Designing a Minibinder Against Psb28 of Photosystem II

The target is the Photosystem II reaction center protein Psb28 from Prochlorococcus, or possibly one domain of it. The binder is a minibinder of 72 residues. Every structure and every outcome below was computed by a structure prediction model; none was measured in an assay.

Target sequence: MTKINENVAIQFVKGENEKDQPEIRLFRNLDGKKGKAVYKFYKPKTITLTNYKSVQRMFLIDSEGVLSTKKIDLSISEDHVKEVKSTYNWNSEEEFERFMRFASRYANSLSQN

Starting binder sequence: MKVTVEIKQNKKGNLIFIYTTETGLKFIVEIKTSKPLTEKEVRKIAKEVAKALFPEVKEIELIFKNNLKLIN

Folding the sequences together gives this model.
């Protein structure tokens, strides 16, 4: 569901925006057309010991729509989800540019909060 | 807005650009290179990525770390 004010968000659980800033690492070649973005959320608030097994995708949501990835690695301690690491890959100029528009919008949304 | 870019190189020879905004937001961009680059090329990449991530940026500060192996 797209919000009226064009919310920019990352979700692991449908309808639940991640609230804390992730660590964001981009790995790419010189021209940027092939690469990946790794998002690390420490102690994510939306993923719990009761729901973590149902977390299958990270969703990157903006006004243009939704990008997603199934490359999710969870680190779980005795009493909480310690970390979630998600990897989003791109393999073309068009995919790179689409991802960069999301990344820019997300960065802007974080700067204003 | 102002963005600070720390530029360094890891042991594999990849360039690492650490973008930090005034609010503390951080993006880390690692670029695999097959050859050494000039300082001019590295400055160009740092600024192009900064403007792509932060289109409204007004000031870009570049900080080069000791571990860079640049040509010329």
């Amino acid at each position: 569901m797209t919000k009226i004010n064009e919310n920019v968000a990352i979700q692991f659980v449908k309808g639940e925006n991640e609230k804390d800033q992730p660590e964001i690492r981009l790995f790419r070649n010189l021209d940027g057309k092939k690469g990946k973005a790794v998002y690390k959320f420490y102690k994510p608030k939306t993923i719990t010991l009761t729901n973590y097994k149902s977390v299958q995708r990270m969703f990157l949501i903006d006004s243009e729509g939704v990008l997603s990835t199934k490359k999710i690695d969870l680190s779980i301690s005795e009493d909480h989800v310690k970390e979630v690491k998600s990897t989003y890959n791109w393999n073309s100029e068009e995919e790179f540019e689409r991802f960069m528009r999301f990344a820019s919008r997300y960065a802007n949304s974080l700067s204003q909060n | 807005m102002k963005v600070t870019v720390e530029i360094k190189q890891n042991k594999k020879g990849n360039l690492i650009f650490i973008y930090t905004t005034e609010t503390g937001l951080k993006f880390i961009v690692e670029i695999k290179t097959s050859k050494p680059l000039t300082e001019k090329e590295v400055r160009k990449i740092a600024k192009e990525v900064a403007k792509a991530l932060f289109p409204e940026v007004k000031e870009i500060e570049l900080i080069f770390k000791n571990n860079l192996k640049l040509i010329n």

In the starting model, the binder's third strand ran beside a target strand spanning I24 to L30. The backbones of binder residues I28, E30 and K32 hydrogen-bonded to that strand. Binder L25 and F27 reached target helix residues, including A107, while V29, I31 and T33 lay along the target strand and the loop after it. At the end of the binder's first helix, L53 rested on target M100 and its backbone hydrogen-bonded to S104; nearby F54 touched A107. Each mutant below is compared with the parent, the best design up to that point.

1. The first mutant carried L15F, T23S and V49L. When these substitutions were introduced into the parent, predicted binding held steady. Binder residue 15 had no steady target contact before or after. Residue 23 still grazed target S111, and residue 49 still grazed R28. Binder I31 lost its contact with R28. The edited positions lie at the margins of the interface, which may be why the swaps mattered little. The parent was unchanged.

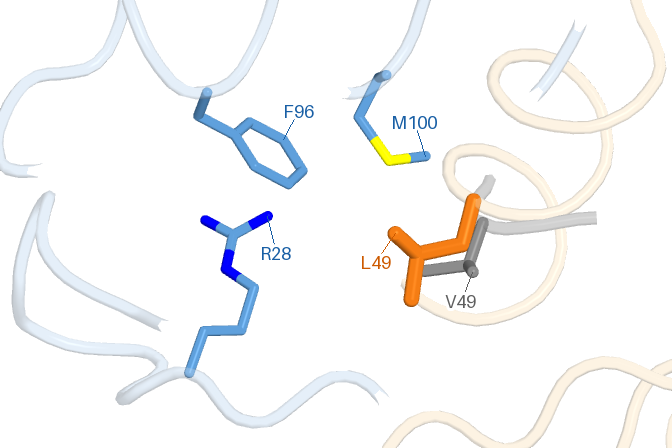
V49L near target R28, F96 and M100, with the old side chain in gray, the new one in orange and the target's residues in blue. Only one of the repeated predictions is pictured each time, with dashes for its possible hydrogen bonds; the text follows the consensus of the predictions, so the two can differ.

2. The next mutant combined T23S, I28Y and E30M. Grafting them onto the parent greatly loosened its predicted grip on the target. Binder residue 28 kept its backbone hydrogen bonds to I24 and L26 and its contact with R25. Residue 30 kept its pairing with L26 and R28 and its contact with F27. Only the light touch of residue 23 on S111 disappeared. These contacts do not explain so large a drop, though exchanging charged glutamate for greasy methionine may have contributed. The parent stayed in place.

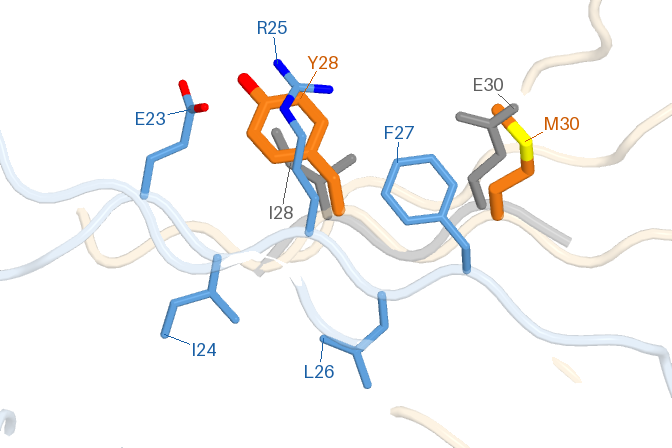
I28Y and E30M beside target E23, I24, R25, L26 and F27.

3. This mutant brought together L25F, I28V and E30L. Within the binding region of the binder, the trio strongly disfavored predicted binding. F25 kept leucine's contacts with target A107 and L110 and added Q21, while binder F27 gained A103. Residues 28 and 30 held all their earlier contacts. The interface therefore looked slightly fuller, and the contacts do not account for the loss. Again a charged residue at 30 had become greasy, but the design does not isolate that change. The parent was retained.

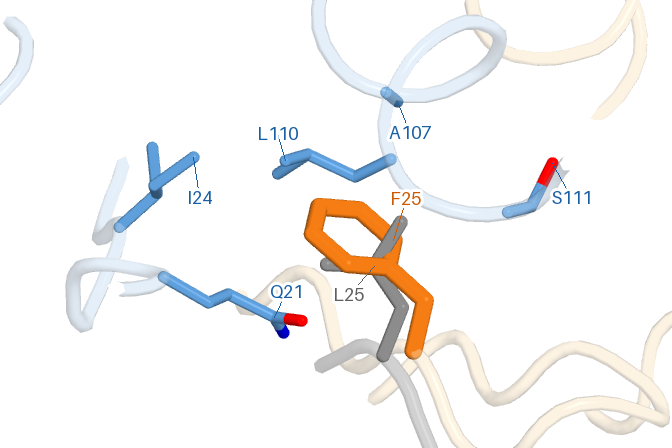
L25F near target Q21, I24, A107, L110 and S111.

4. Here the substitutions were F27Y, V29A and I45V. When they were introduced into the parent, predicted binding declined sharply. Y27 kept contact with target I24 and A107, touched A103 as well, and hydrogen-bonded to that residue's backbone. At 29, valine had rested on L26 and R28; alanine only brushed L26. Residue 45 still grazed L30, and binder L37 now touched L30. Alanine's smaller side chain covers less of the target, a plausible part of the loss. The parent did not change.

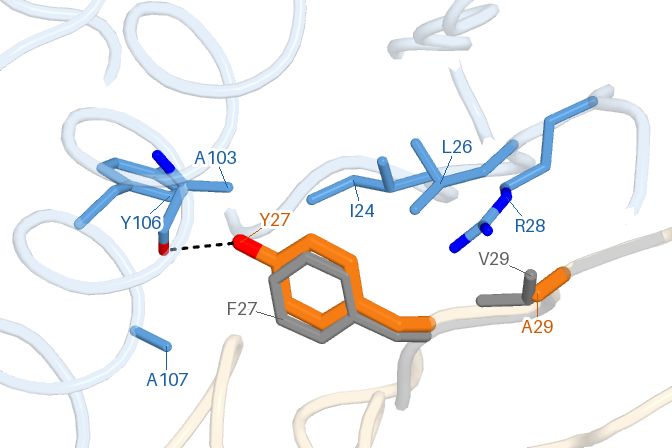
F27Y and V29A near target I24, L26, R28, A103, Y106 and A107.

5. The fifth mutant carried K11P, L25F and K35R. Grafting these onto the parent improved its predicted grip on the target. F25 kept target A107 and L110 and added I24. Residue 11 had no steady target contact in either form, while R35 lightly touched L30. Elsewhere, binder F27 gained A103, L37 gained L30, and E30 formed a salt bridge with R25. Phenylalanine's larger greasy surface may have helped, though the three substitutions were not separated. This mutant became the new parent.

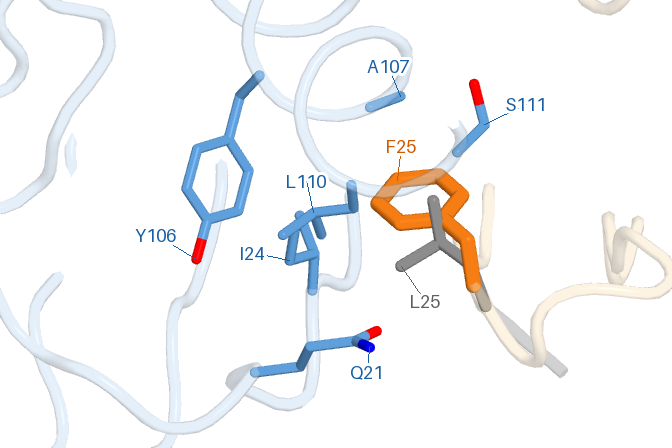
L25F near target Q21, I24, Y106, A107, L110 and S111.

6. Three substitutions followed: F25L, P36E and V49I. Within the binding region of the binder, they disfavored predicted binding. L25 kept target A107 and L110 but exchanged I24 for Q21. Residue 36 had no steady target contact before or after, and residue 49 still grazed R28. Binder L53 lost A103. Leucine offers less greasy surface than phenylalanine, which may explain part of the decline. The parent was kept.

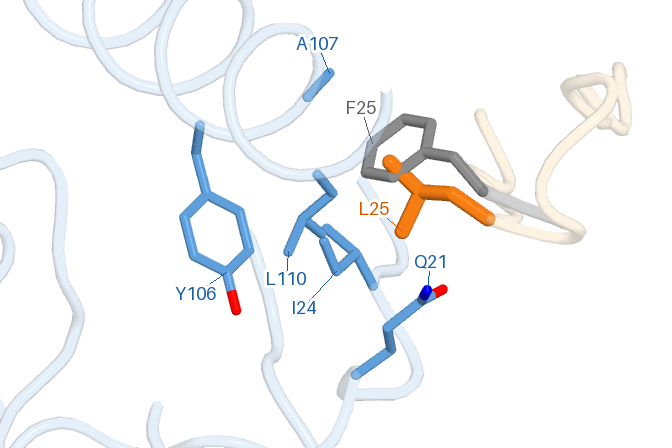
F25L near target Q21, I24, Y106, A107 and L110.

7. This mutant held F25V, I28F and E30R. When they were introduced into the parent, predicted binding held roughly steady. V25 kept target A107 and gained S111 but lost I24 and L110. F28 kept its pairing and its contact with R25, and added F27. R30 kept its pairing and F27 contact but lost the salt bridge with R25. Binder T23 and G24 gained hydrogen bonds to S111 and Q21, while A52 lost its backbone bond to S104, L53 lost A103 and F54 lost A107. The larger aromatic side chain at 28 may have offset some losses. The parent remained.

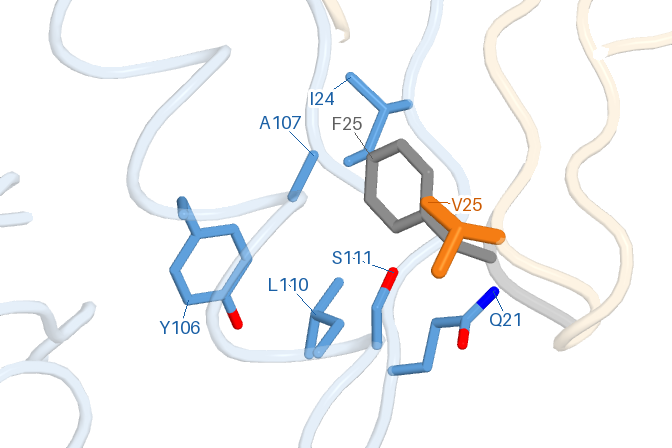
F25V near target Q21, I24, Y106, A107, L110 and S111.

8. The eighth mutant contained V29I, K32N and F54Y. Grafting them onto the parent left its predicted grip on the target about the same. I29 still rested on target L26 and R28, residue 32 still paired with R28 through its backbone, and Y54 still touched A107. The new side chains at 29 and 54 resemble the old ones in size and character, a likely reason for the small effect. The parent was not replaced.

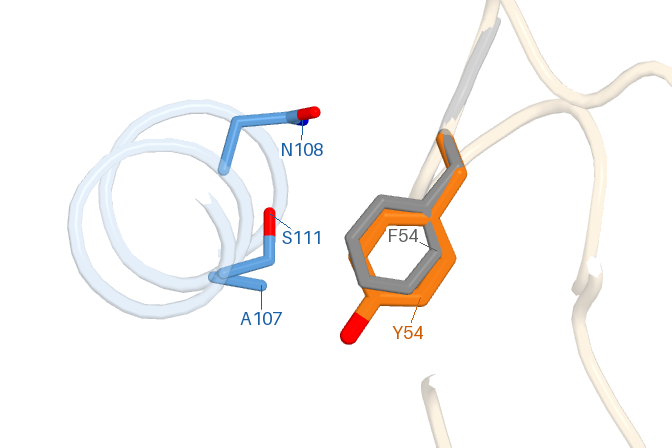
F54Y near target A107, N108 and S111.

9. The substitutions in this mutant were I16V, I31D and A46G. Within the binding region of the binder, they favored predicted binding. I31 had rested on target R28, N29 and L30; D31 kept R28 and L30 and added a salt bridge with R28. Residue 16 still grazed R25, and residue 46 had no steady target contact. Binder F27 gained M100, K32 gained backbone pairing with L30, and S34 gained a backbone hydrogen bond to target D31. F25 lost I24, and L37 lost L30. The attraction between opposite charges at 31 is a likely contributor. This mutant became the new parent.

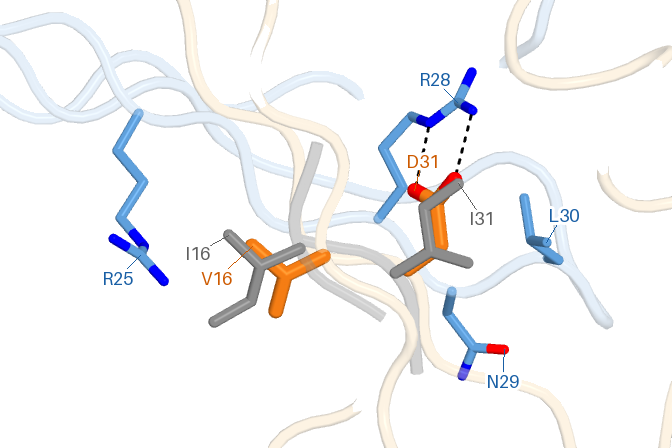
I31D and I16V near target R25, R28, N29 and L30.

10. Next came L15F, F25L and D31I. When they were introduced into the parent, predicted binding declined. L25 kept target A107 and L110. I31 kept R28 and L30 but lost the salt bridge, and residue 15 again had no steady contact. Binder F27 gained A107 while losing L26, M100 and A103. The missing charge pair probably contributed, alongside the smaller side chain at 25. The parent stood.

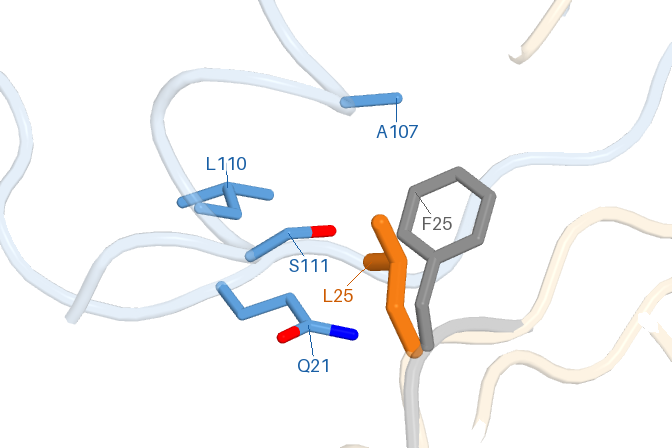
F25L near target Q21, A107, L110 and S111.

11. This mutant combined K26D, V29A and F54M. Grafting them onto the parent greatly loosened its predicted grip on the target. A29 kept target L26 but lost R28. M54 gave up A107 for light touches on S104 and N108, while residue 26 still grazed Q21. Binder A52 lost its backbone hydrogen bond to S104, and L53 lost M100. Gains by T23 at S111 and F25 at I24 did not compensate. Reduced side-chain coverage at 29 is one likely factor. The parent was unchanged.

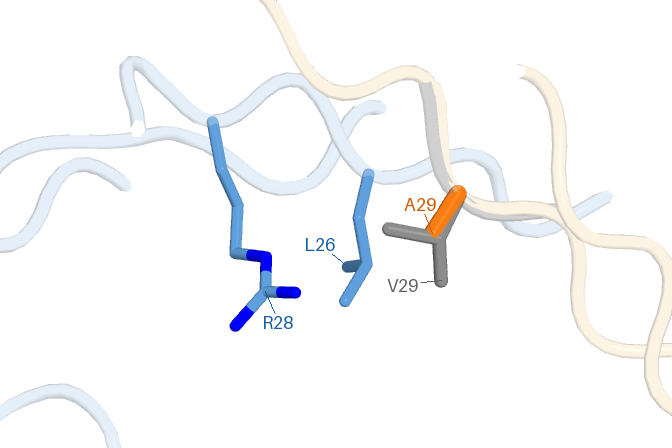
V29A near target L26 and R28.

12. The substitutions here were K26I, D31T and L53I. Within the binding region of the binder, they strongly disfavored predicted binding. T31 kept target L30 but lost both its contact and its salt bridge with R28. I53 kept its backbone hydrogen bond to S104 but lost the one to N108, along with M100 and A103. Residue 26 shifted its light touch from Q21 to I24. Binder S34 lost its hydrogen bonds to target D31, while F25 gained I24 and I45 gained L30. Threonine's lack of charge may explain part of the drop. The parent was retained.

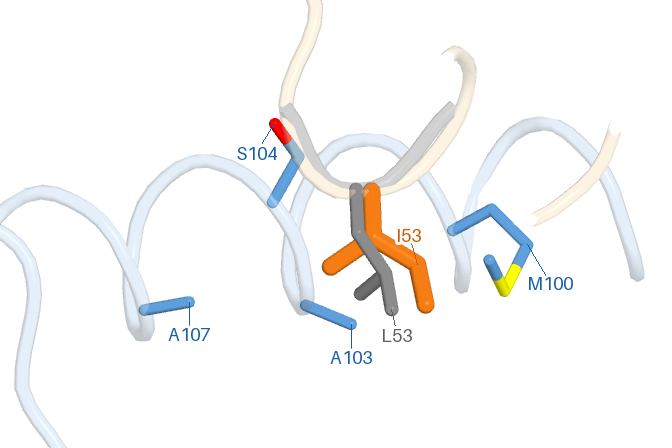
L53I near target M100, A103, S104 and A107.

13. This mutant carried D31L, S34T and L53R. When they were introduced into the parent, predicted binding declined sharply. In the parent, D31 bridged to target R28, S34 hydrogen-bonded to target D31, and L53 rested on M100 and A103. The model could not place this mutant reliably, so its new contacts cannot be read. Putting charged arginine where leucine met greasy side chains may have been costly. The parent stayed.

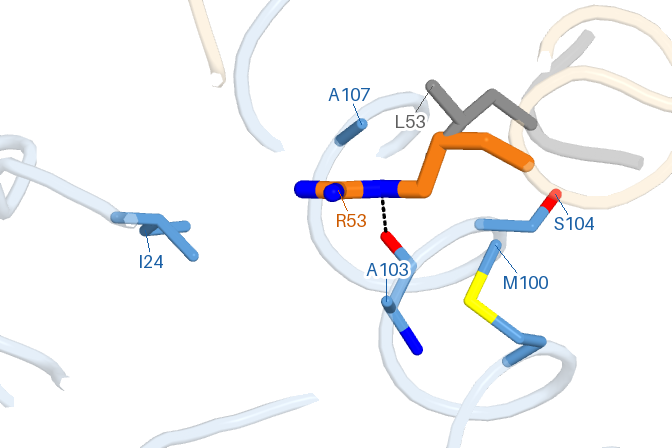
L53R near target I24, M100, A103, S104 and A107.

14. Here E30I, D31E and F54L were combined. Grafting them onto the parent greatly loosened its predicted grip on the target. The parent's E30 and D31 formed salt bridges with target R25 and R28, and F54 touched A107. No trustworthy placement emerged, so the replacements' contacts are unknown. E30I removes a charge that had faced an arginine, a possible cause; D31E keeps its charge, and its own effect is unresolved. The parent was kept.

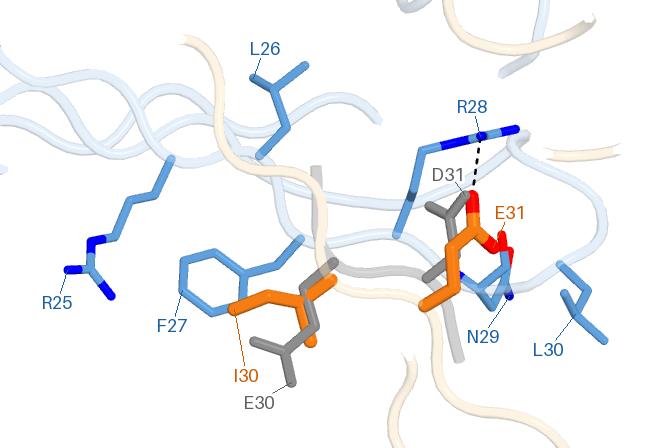
E30I and D31E near target R25, L26, F27, R28, N29 and L30.

15. The mutant held V16Q, D31Q and S34R. Within the binding region of the binder, they strongly disfavored predicted binding. Q31 hydrogen-bonded to target R28 and to the backbone of N29, but lost the salt bridge and L30. R34 rested on L30 in place of S34's hydrogen bonds to target D31. Residue 16 still grazed R25. Binder F27 lost M100, E30 lost its salt bridge and K32 lost its pairing with L30, despite new contacts from F25 and K32. Neutral glutamine cannot replace aspartate's charge, a likely part of the loss. The parent did not change.

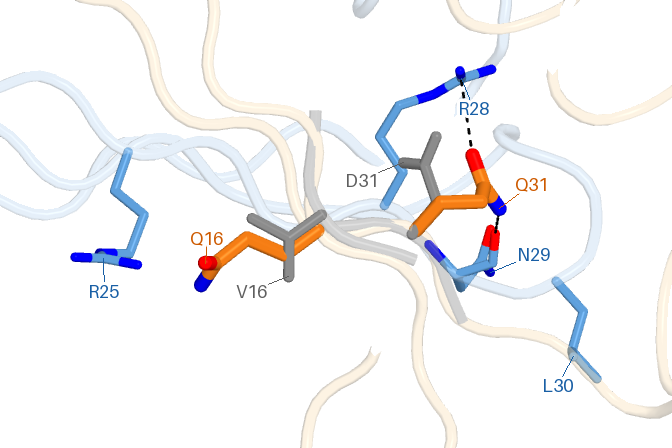
D31Q and V16Q near target R25, R28, N29 and L30.

16. This mutant had E30Y, D31I and T33S. When they were introduced into the parent, predicted binding declined sharply. Y30 kept its pairing and F27 contact, and both touched and hydrogen-bonded to target R25, but the salt bridge was gone. I31 kept R28 and L30 without the charge pair, and S33 still rested on L30. Binder F27 lost M100, V29 lost R28 and A52 lost its bond to S104, while F25, L37 and I45 gained contacts. Removing two negative charges beside arginines is a plausible cause. The parent remained.

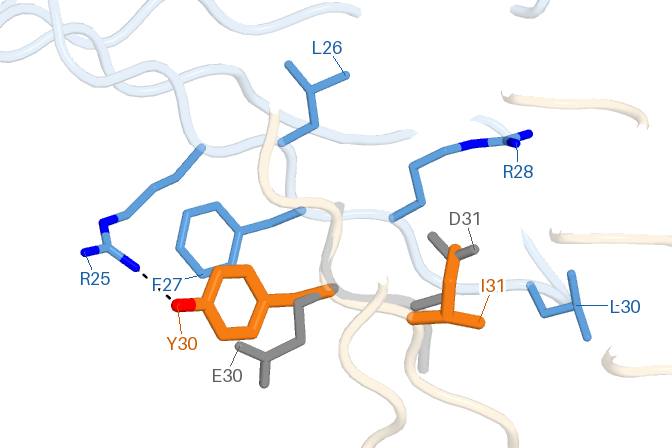
E30Y and D31I near target R25, L26, F27, R28 and L30.

17. Next were D31V, P36E and P55S. Grafting them onto the parent greatly loosened its predicted grip on the target. V31 kept target R28 and L30 but not the salt bridge. Residue 36 had no steady contact, and S55 grazed N108 as well as S104. Binder F27 lost M100, K32 lost its pairing with L30, and S34 lost its backbone bond to target D31; F25 and L37 gained contacts. The lost charge at 31 is the likeliest contributor among the edited contacts. The parent was not replaced.

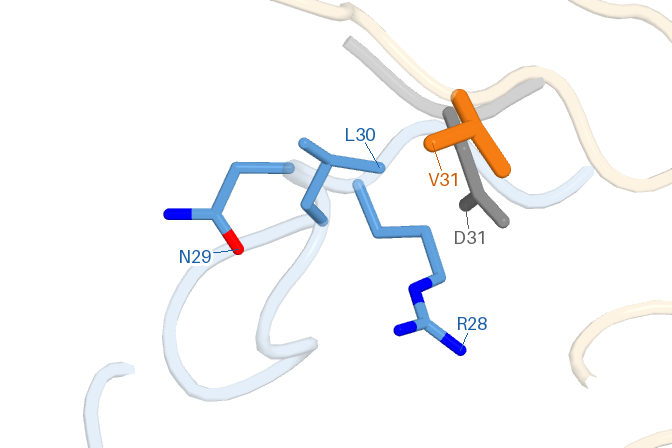
D31V near target R28, N29 and L30.

18. The substitutions were K32R, A52P and L53I. Within the binding region of the binder, they strongly disfavored predicted binding. R32 kept its backbone pairing with target R28 and L30, and P52 kept its backbone hydrogen bond to S104. I53 kept M100 but lost A103 and its backbone bonds to S104 and N108. Binder F27 lost M100 and F54 lost A107, while I45 gained L30. Isoleucine is as greasy as leucine but differently shaped, which may explain its poorer fit. The parent was unchanged.

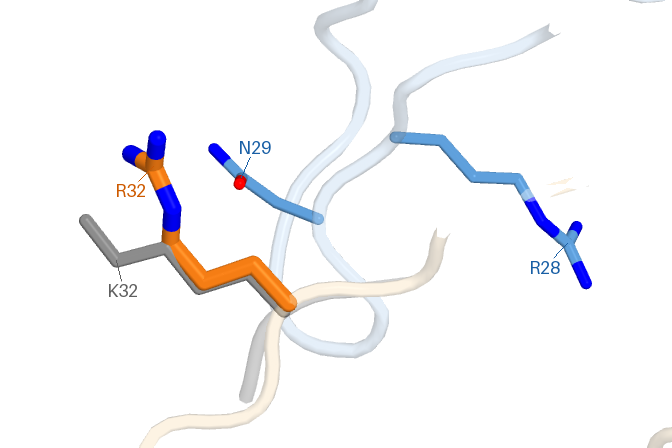
K32R near target R28 and N29.

19. This mutant carried F25E, E30P and S34G. When they were introduced into the parent, predicted binding declined sharply. The parent's F25 rested on target A107 and L110, E30 paired with the target strand and bridged to R25, and S34 hydrogen-bonded to target D31. The mutant's placement was too uncertain to show what replaced these contacts. Proline lacks the backbone N–H that other residues can offer a neighboring strand, so E30P may have harmed the pairing. The parent stood.

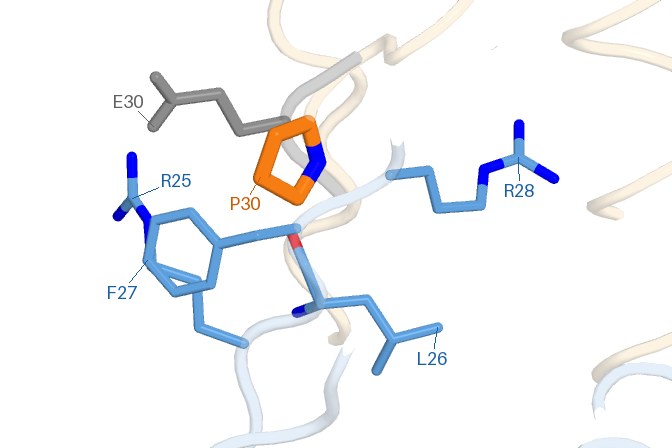
E30P laid onto the earlier design's pose, near target R25, L26, F27 and R28.

The best design overall was therefore the mutant with I16V, I31D and A46G, built on the one with K11P, L25F and K35R. Its predicted binding was far better than the starting design's.

Final binder sequence: MKVTVEIKQNPKGNLVFIYTTETGFKFIVEDKTSRPLTEKEVRKIGKEVAKALFPEVKEIELIFKNNLKLIN

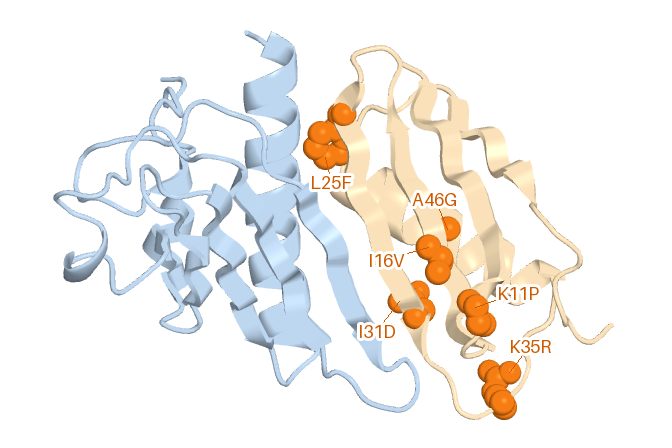
The whole final complex, with the target in pale blue, the binder in pale orange and the side chains that differ from the start as orange spheres.

What this target wants, as far as the predictions show, is a binder strand paired with its I24 to L30 strand, greasy side chains against its helix, and negative charge near its arginines. At binder position 25, they favor phenylalanine, which suits A107 and L110; leucine accompanied declines, though valine was tolerated in one combination. Phenylalanine at 27 spans the strand and helix, but its only replacement, tyrosine, came with other edits. Position 29 favors a branched greasy side chain: isoleucine was tolerated, while both alanine mutants fell sharply.

Position 31 gives the most consistent lesson. Aspartate pairs with target R28, and every mutant that replaced it was predicted to bind less well, including the one with glutamate, though other edits were always present. At 30, glutamate can pair with target R25. Arginine was tolerated once, whereas greasy residues, tyrosine and proline all accompanied large losses. Leucine at 53 is favored over isoleucine or arginine, and an aromatic at 54 over methionine or leucine, again without isolated tests. Serine at 34 can hydrogen-bond to target D31, and its replacements all appeared in poor combinations.

The predictions advise against trading the charges at 30 and 31 for greasy side chains, shrinking residue 29, or placing charge at 25 or 53. They also caution that preserved contacts do not guarantee preserved binding.